The target is Craniofacial development protein 2-like from Artemia franciscana, possibly just one domain of it.

Its sequence is: MVIFVGNFNAKVGNDRWYCPEVIGSYGLADRNENRALLIDFASTNNVLIGGTQYRHKDIHKYTWTSPDGTTRNQINHFLINRKWRSSLQDVRTLREADAGSEHSLCIAKIVLKVKTLKK

The starting design, an 89-residue minibinder, is: LSITVRWFRTPEGIRYAVINIRFDDEDEEFDLRIIIFVFSNGIPAIEIIPLNPDADDEDNLQIEIIYDGLRLTFVLRHRNQTAQVTVQL

Structure prediction before any mutation:
Amino acid sequence: MVIFVGNFNAKVGNDRWYCPEVIGSYGLADRNENRALLIDFASTNNVLIGGTQYRHKDIHKYTWTSPDGTTRNQINHFLINRKWRSSLQDVRTLREADAGSEHSLCIAKIVLKVKTLKK
Amino acid sequence: LSITVRWFRTPEGIRYAVINIRFDDEDEEFDLRIIIFVFSNGIPAIEIIPLNPDADDEDNLQIEIIYDGLRLTFVLRHRNQTAQVTVQL
């Protein structure tokens, strides 16, 4: 199982027309020019964008809040192999209340089948 | 329950951590490896590797991965055991 997580500085949107295997239906609508680079990376490496796969309130999708609190974006992403999509249970952020600029925590929940040795 | 964390560098200078976790109770045991590559662009790549492919039984492992921009924390739960490990990126 291979996972990428980090600041890609990419607003991927929720338009799935050309890339339904990469982008889920629940992403924020905003897009920027780095969208194409991240989608090309994800398509080439057979990964999906986890933060777009689960229904959450918008406040649980933001990964960045501007210093004045007026702008919020989803620019940190959690990528997982498409093969392991059924193991991915949830991707969300923890809500933060702060007067300054701060990145939220990105959380992925996974259930993985493991083989065990009985004693 | 045992957890080891070791850091390495590739010849190209890429840092990576190898986390080995053994879940071991009175009834069952298994090993898990987590490898974290830290590339120069600051984006970690995580590989999760179950290490007991020939074992007879199968069970669920719950994994939470928590990323705050500076650290990765793994919270792993199997039956009544919880392992938690944090690495600085």
């Amino acid at each position: 199982m291979v996972i990428f997580v980090g600041n890609f500085n990419a607003k991927v949107g929720n338009d799935r027309w050309y890339c339904p295997e990469v982008i889920g239906s629940y992403g924020l609508a905003d897009r920027n020019e780095n969208r194409a680079l991240l989608i090309d990376f994800a398509s080439t490496n057979n990964v999906l964008i986890g933060g777009t796969q689960y229904r959450h309130k918008d406040i649980h999708k933001y990964t960045w809040t501007s210093p004045d609190g007026t702008t919020r974006n989803q620019i940190n992403h959690f990528l997982i192999n498409r093969k392991w999509r059924s193991s991915l249970q949830d991707v969300r952020t923890l809500r933060e209340a702060d007067a300054g600029s701060e990145h939220s925590l990105c959380i992925a929940k996974i259930v993985l089948k493991v083989k065990t040795l009985k004693k | 329950l045992s957890i080891t964390v070791r850091w390495f560098r590739t010849p190209e200078g890429i840092r990576y951590a190898v986390i080995n976790i053994r879940f071991d109770d009175e009834d069952e045991e298994f090993d898990l490896r987590i490898i974290i590559f830290v590339f120069s662009n600051g984006i970690p790549a995580i590989e999760i590797i179950p290490l007991n492919p020939d074992a007879d039984d199968e069970d669920n492992l719950q994994i939470e991965i928590i990323y705050d921009g500076l650290r990765l924390t793994f919270v792993l739960r199997h039956r009544n055991q919880t392992a938690q490990v944090t690495v600085q990126l």

All structures and effects on binding here are a prediction model's educated guesses, not measurements. Residues belong to the binder unless labelled as the target's.

The design sits against the target mainly by strand pairing. Its fourth strand forms backbone hydrogen bonds with target M1, I3 and V5, while its fifth runs along the target's C-terminal strand from C106 to T116. An acidic stretch, D24 to E29, meets the target's lysine-rich tail. Each mutant is compared with the template, the best design so far, which is initially this one.

I48, in the fourth strand, pairs with and rests on target M1; L61, in the fifth, pairs with target L112 and touches V114. Is I48->T/L61->F expected to be affinity-enhancing or affinity-reducing?

Expected to be strongly reducing, so the template stays. F61 keeps its contacts, but T48 leaves target M1, the pose shifts, and P44 unpairs from target V5. The fourth strand's pairing seems disrupted, though neither substitution can be blamed alone.

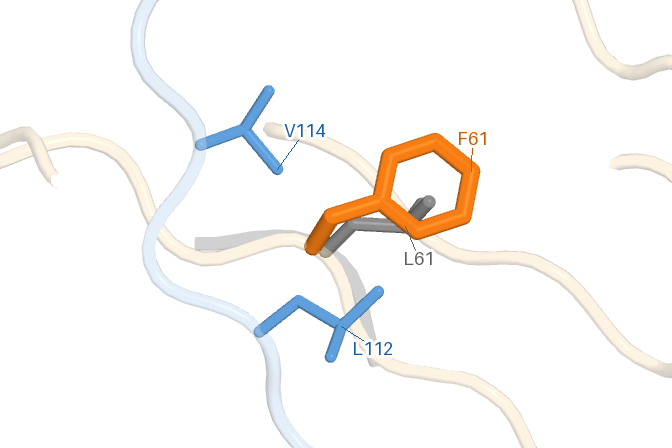
L61->F beside target L112 and V114, with the old side chain gray, the new one orange and target residues blue. Only one of the repeated predictions is pictured each time, with dashes for its possible hydrogen bonds; the text goes by what most predictions agree on, which may be fewer bonds.

Loop residue E26 grazes target K119, while I65 pairs with target A108 and leans on F78. Is the E26->A/I65->T mutant predicted to bind more strongly?

No, it appears comparable and is set aside. The contacts persist, perhaps because threonine keeps isoleucine's strand-friendly branched shape and E26 contributes little.

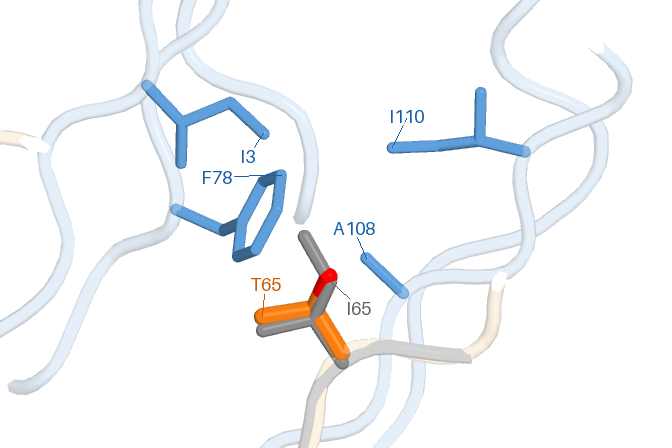
I65->T among target I3, F78, A108 and I110.

P44, in the fourth strand, lies against target V5 and shares a backbone hydrogen bond with it. Should I expect P44->L to leave binding intact, or change it?

Change it, for the better, by prediction, and this becomes the template. L44 keeps both contacts. I43 now reaches target G6 and E47 target V2, while I46 and I48 lose side-chain packing. Proline is rigid and lacks an amide hydrogen, so removing it probably lets the strand settle more naturally.

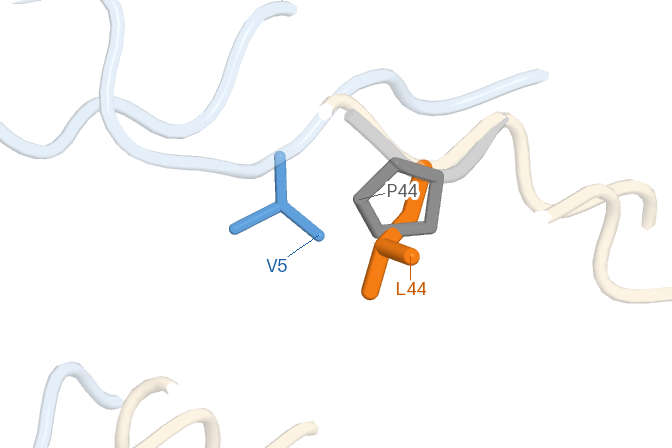
P44->L next to target V5.

Loop residue A55 nestles against target K115, T116 and L117, and D59 pairs with target V114. Is A55->G/D59->N something I'd regret ordering, binding-wise?

Not really; predicted binding is unchanged, and the template stands. G55 loses most of its packing, while N59 adds a hydrogen bond to target T116 and D56 pairs with that same residue. Gains and losses may cancel.

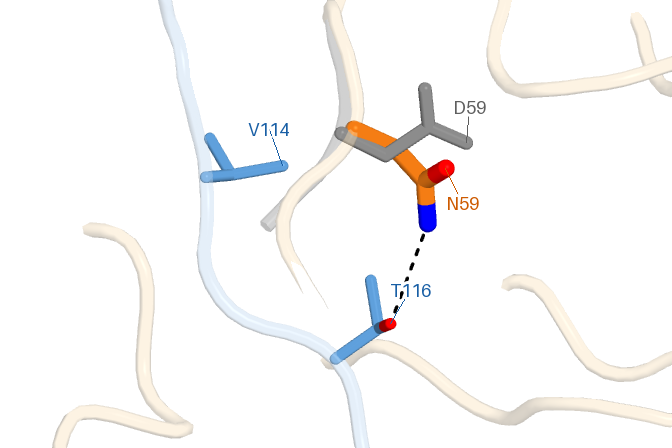
D59->N with target V114 and T116.

D27 makes a backbone bond with target K119. E28, in the third strand, hydrogen-bonds to target T116 and forms a salt bridge with K118. Would D27->E/E28->T tighten or loosen the grip?

Neither, the model suggests, so neither substitution is kept. E27 retains the backbone bond, and T28 merely touches target T116. Exposed salt bridges compete with water, which may make this one cheap to lose.

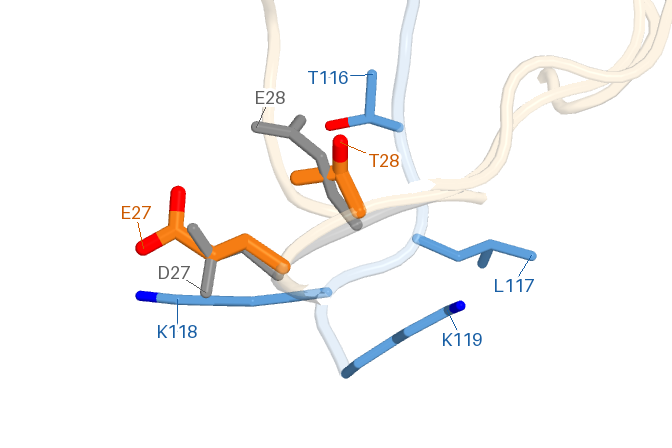
E28->T and D27->E near target T116, L117, K118 and K119.

E29 pairs with target L117 and touches both it and K119, while L44 holds target V5. Is E29->L/L44->V expected to enhance or reduce affinity?

Expected to do neither; the template remains. L29 lets go of target K119, but both backbone pairings survive and V44 still touches target V5. Position 44 apparently does not need leucine specifically.

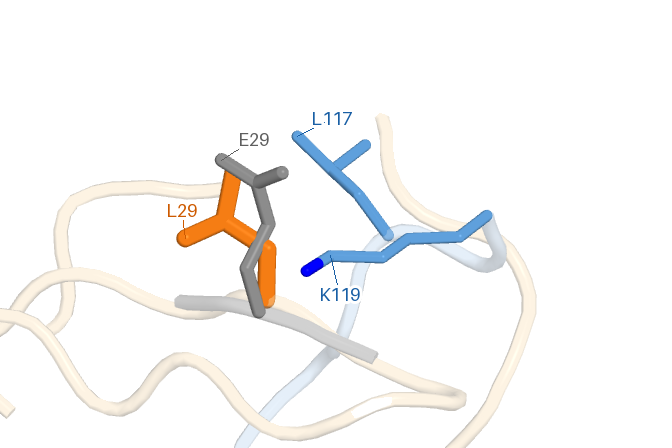
E29->L alongside target L117 and K119.

A55 offers only a methyl group to target K115 through L117. Is A55->G on its own predicted to bind more strongly?

No, it appears comparable and is not adopted. Glycine hardly reaches those residues, but D56 again gains a backbone bond with target T116, possibly compensating.

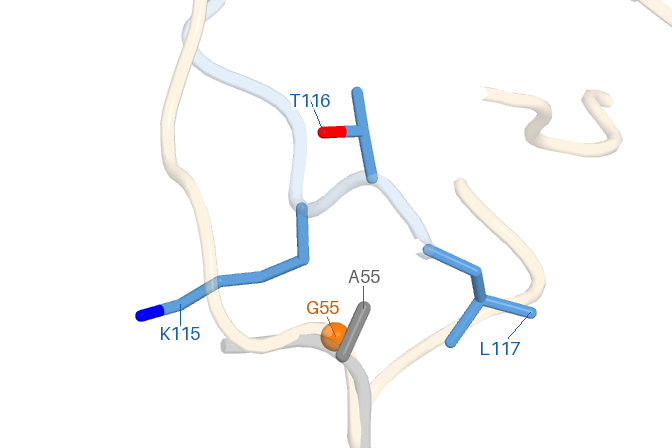
A55->G facing target K115, T116 and L117.

D59 meets target V114 through the fifth strand's backbone. Should I expect D59->N alone to leave binding intact, or change it?

Leave it intact, as modelled, so D59 stays. Asparagine keeps the pairing and hydrogen-bonds to target T116. That extra bond probably just replaces one to water.

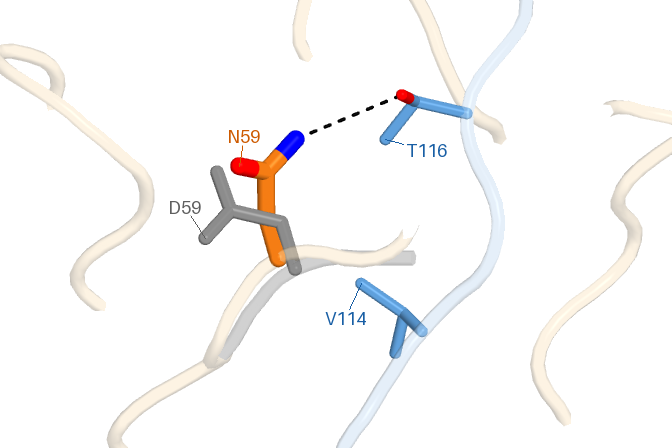
D59->N beside target V114 and T116.

L44 both pairs with and presses on target V5, and loop residue H78 only brushes target T116. Would I regret ordering L44->K/H78->F?

Not really; computed binding holds steady, and the template does too. F78 settles on target T116 as F30 loses that contact. K44 keeps the backbone bond without the packing, suggesting that the earlier gain owes more to losing proline than to adding a greasy side chain.

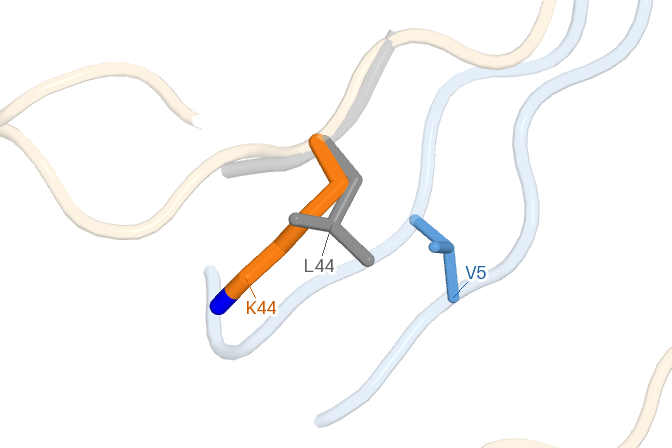
L44->K next to target V5.

E28 reaches target T116 with a hydrogen bond and K118 with its charge. Would E28->T by itself tighten or loosen the grip?

Likely neither, by prediction, and it is left out. T28 makes only glancing contact with the target's tail, so the glutamate's interactions look dispensable.

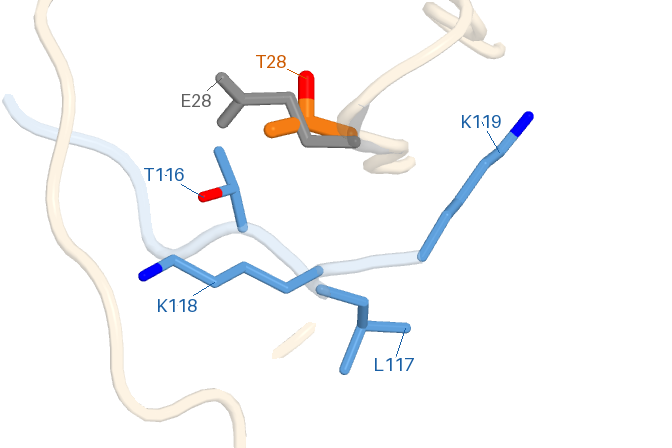
E28->T near target T116, L117, K118 and K119.

L76 and Q84, in the sixth and seventh strands, have no lasting contact with the target. Is L76->D/Q84->I expected to be affinity-enhancing or affinity-reducing?

Expected to be enhancing, and both enter the template. Neither new residue engages the target, and I63 even loses its packing on target L112, so the contacts do not explain the gain. An effect on the binder's own fold is possible, from either substitution or both.

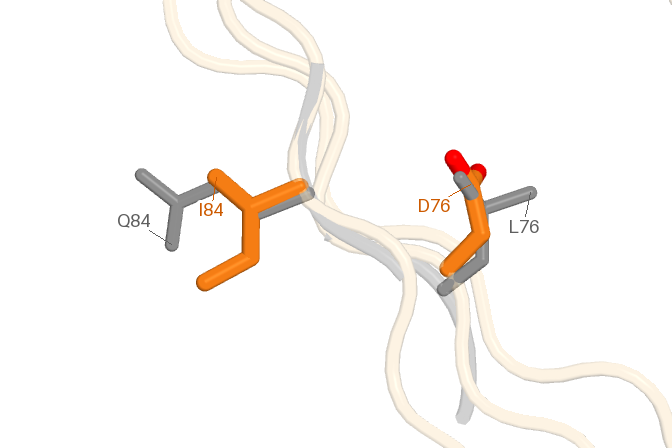
L76->D and Q84->I, with no target residue close enough to draw.

I48 pairs with and touches target M1, while E64, in the fifth strand, forms a salt bridge with target K109. Is I48->V/E64->D predicted to bind more strongly?

No, it appears comparable and goes no further. V48 keeps the pairing but leans on target L112 instead; D64 keeps the salt bridge and touches target I107. Both shorter side chains preserve the original chemistry, which likely suffices.

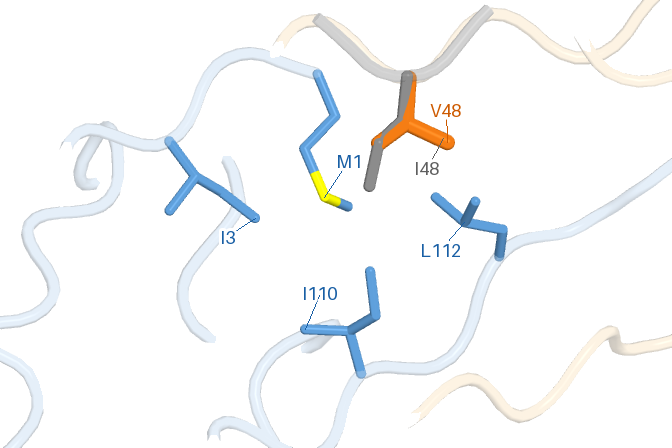
I48->V among target M1, I3, I110 and L112.

Loop residue P53 makes no steady contact, and D68, just past the fifth strand, rests on target L105. Should I expect P53->E/D68->P to leave binding intact, or change it?

Change it, for the better, the model predicts, giving a new template. The backbone of E53 hydrogen-bonds to target K115, N52 reaches target L117, and P50 moves from target V114 to L112. P68 still touches target L105. A freer loop at 53 or a stiffer, uncharged turn at 68 could help; their shares are unknown.

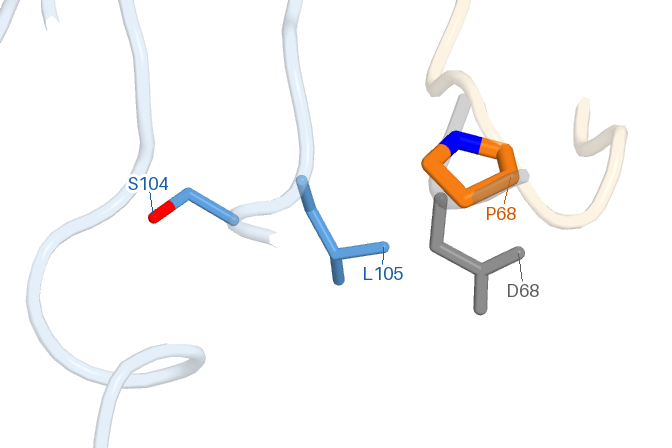
D68->P beside target S104 and L105.

E53 bonds to target K115 through its backbone, and I66 lies across target L105 and I107. Is E53->S/I66->L an order I'd regret?

Not really; predicted binding is much the same, and the template is retained. Both positions keep their contacts, and Y67 gains a hydrogen bond to the backbone of target N7. Position 53 seems not to need a charge, and leucine covers the same hydrophobic patch.

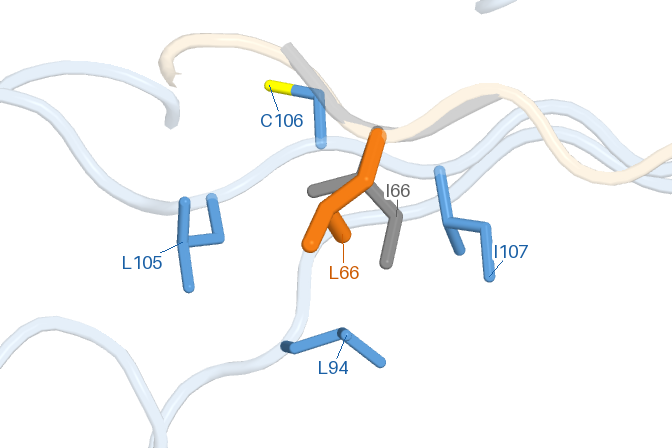
I66->L with target L94, L105, C106 and I107.

P50, at the end of the fourth strand, sits on target L112. Would P50->V tighten or loosen the grip?

Neither, as computed, so the proline stays. V50 touches target V114 instead, apparently swapping one hydrophobic contact for another, and E53 loses its bond to target K115. Removing a proline is evidently no general recipe.

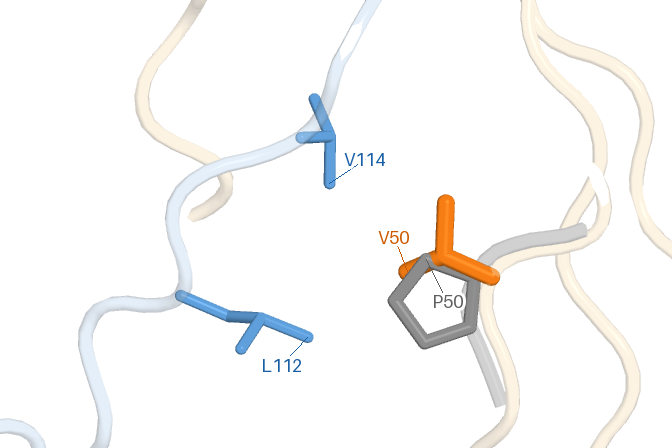
P50->V near target L112 and V114.

N60, in the fifth strand, lies against target V111. Is N60->V expected to raise or lower affinity?

Expected to do neither, and it is passed over. V60 only skims target V111 and L112, so the added hydrophobicity probably finds little to bury.

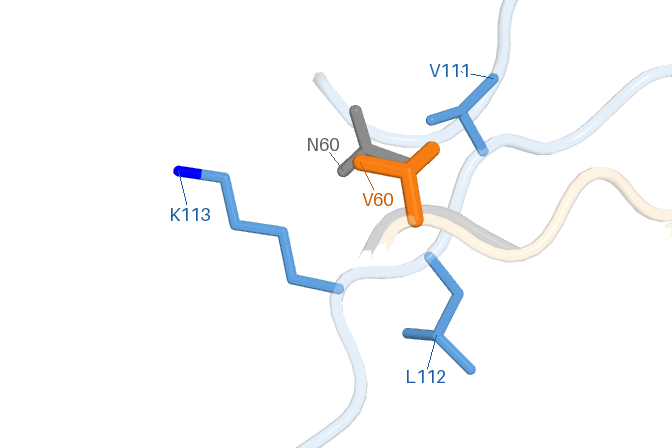
N60->V facing target V111, L112 and K113.

I48 now holds target M1 by backbone alone, and E58 lightly brushes target K113 through T116. Is I48->S/E58->R predicted to bind more strongly?

No, it appears comparable; the template is unchanged. S48 keeps the pairing, and R58 has no steady contact, perhaps sparing it repulsion from the target's lysines. Tolerance of serine at 48 casts suspicion on L61->F in the first mutant, although the template differs.

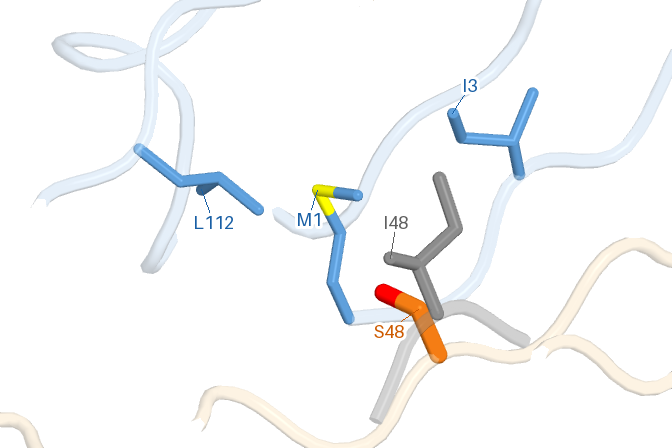
I48->S with target M1, I3 and L112.

D24, in the second strand, forms a salt bridge with target K119. D56 pairs with target T116, touches K118 and hydrogen-bonds to its backbone. Should I expect D24->H/D56->E to leave binding intact, or change it?

Leave it intact, by prediction, and neither is carried forward. H24 hydrogen-bonds to target K119, while E56 is left just grazing target T116. These peripheral polar contacts seem replaceable.

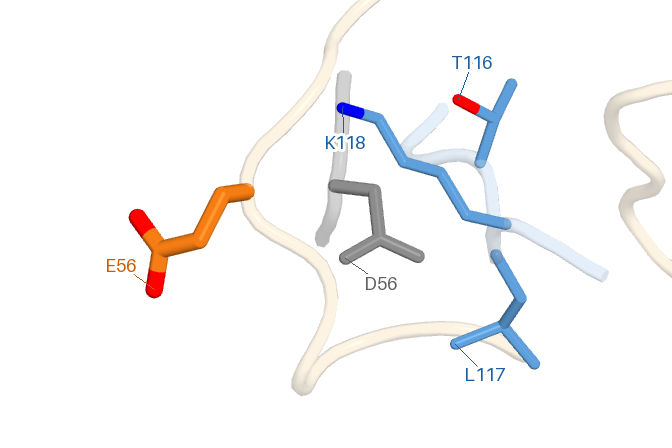
D56->E beside target T116, L117 and K118.

The best design overall carries P44->L/P53->E/D68->P/L76->D/Q84->I. It is predicted to bind far better than the start, with a confidently modelled interface.

Its sequence is: LSITVRWFRTPEGIRYAVINIRFDDEDEEFDLRIIIFVFSNGILAIEIIPLNEDADDEDNLQIEIIYPGLRLTFVDRHRNQTAIVTVQL

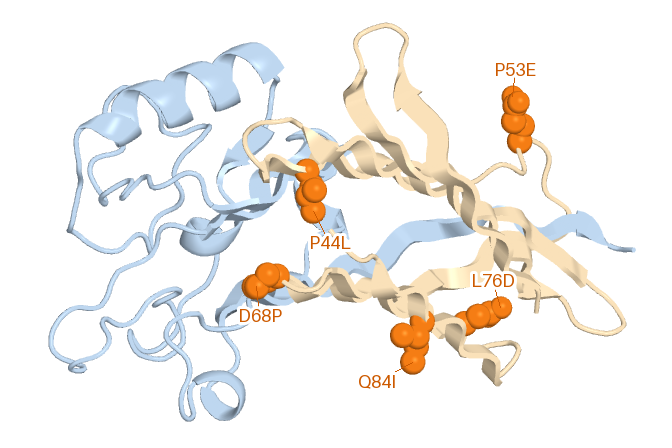
The final complex, with the target pale blue, the binder pale orange and side chains that differ from the start as orange spheres.

What the predictions favor against this target is continuous backbone pairing: binder positions 44, 46 and 48 with target V5, I3 and M1, and 59, 61, 63, 65 and 67 with target V114, L112, I110, A108 and C106. Hydrophobic side chains at F30, I43, L61, I63, I66 and Y67 line that seam, though most are not tested individually. Position 44 accepts leucine, valine or lysine, 48 tolerates smaller residues while the pairing holds, and 65 accepts threonine.

The predictions also favor glutamate or serine at 53 together with proline at 68, and the D76 and I84 pair away from the interface. Acidic residues complement the target's lysine-rich tail, but the individual salt bridges tested there appear optional. The things to avoid are proline at 44 and changes that unpair the fourth strand from the target, as I48->T/L61->F does.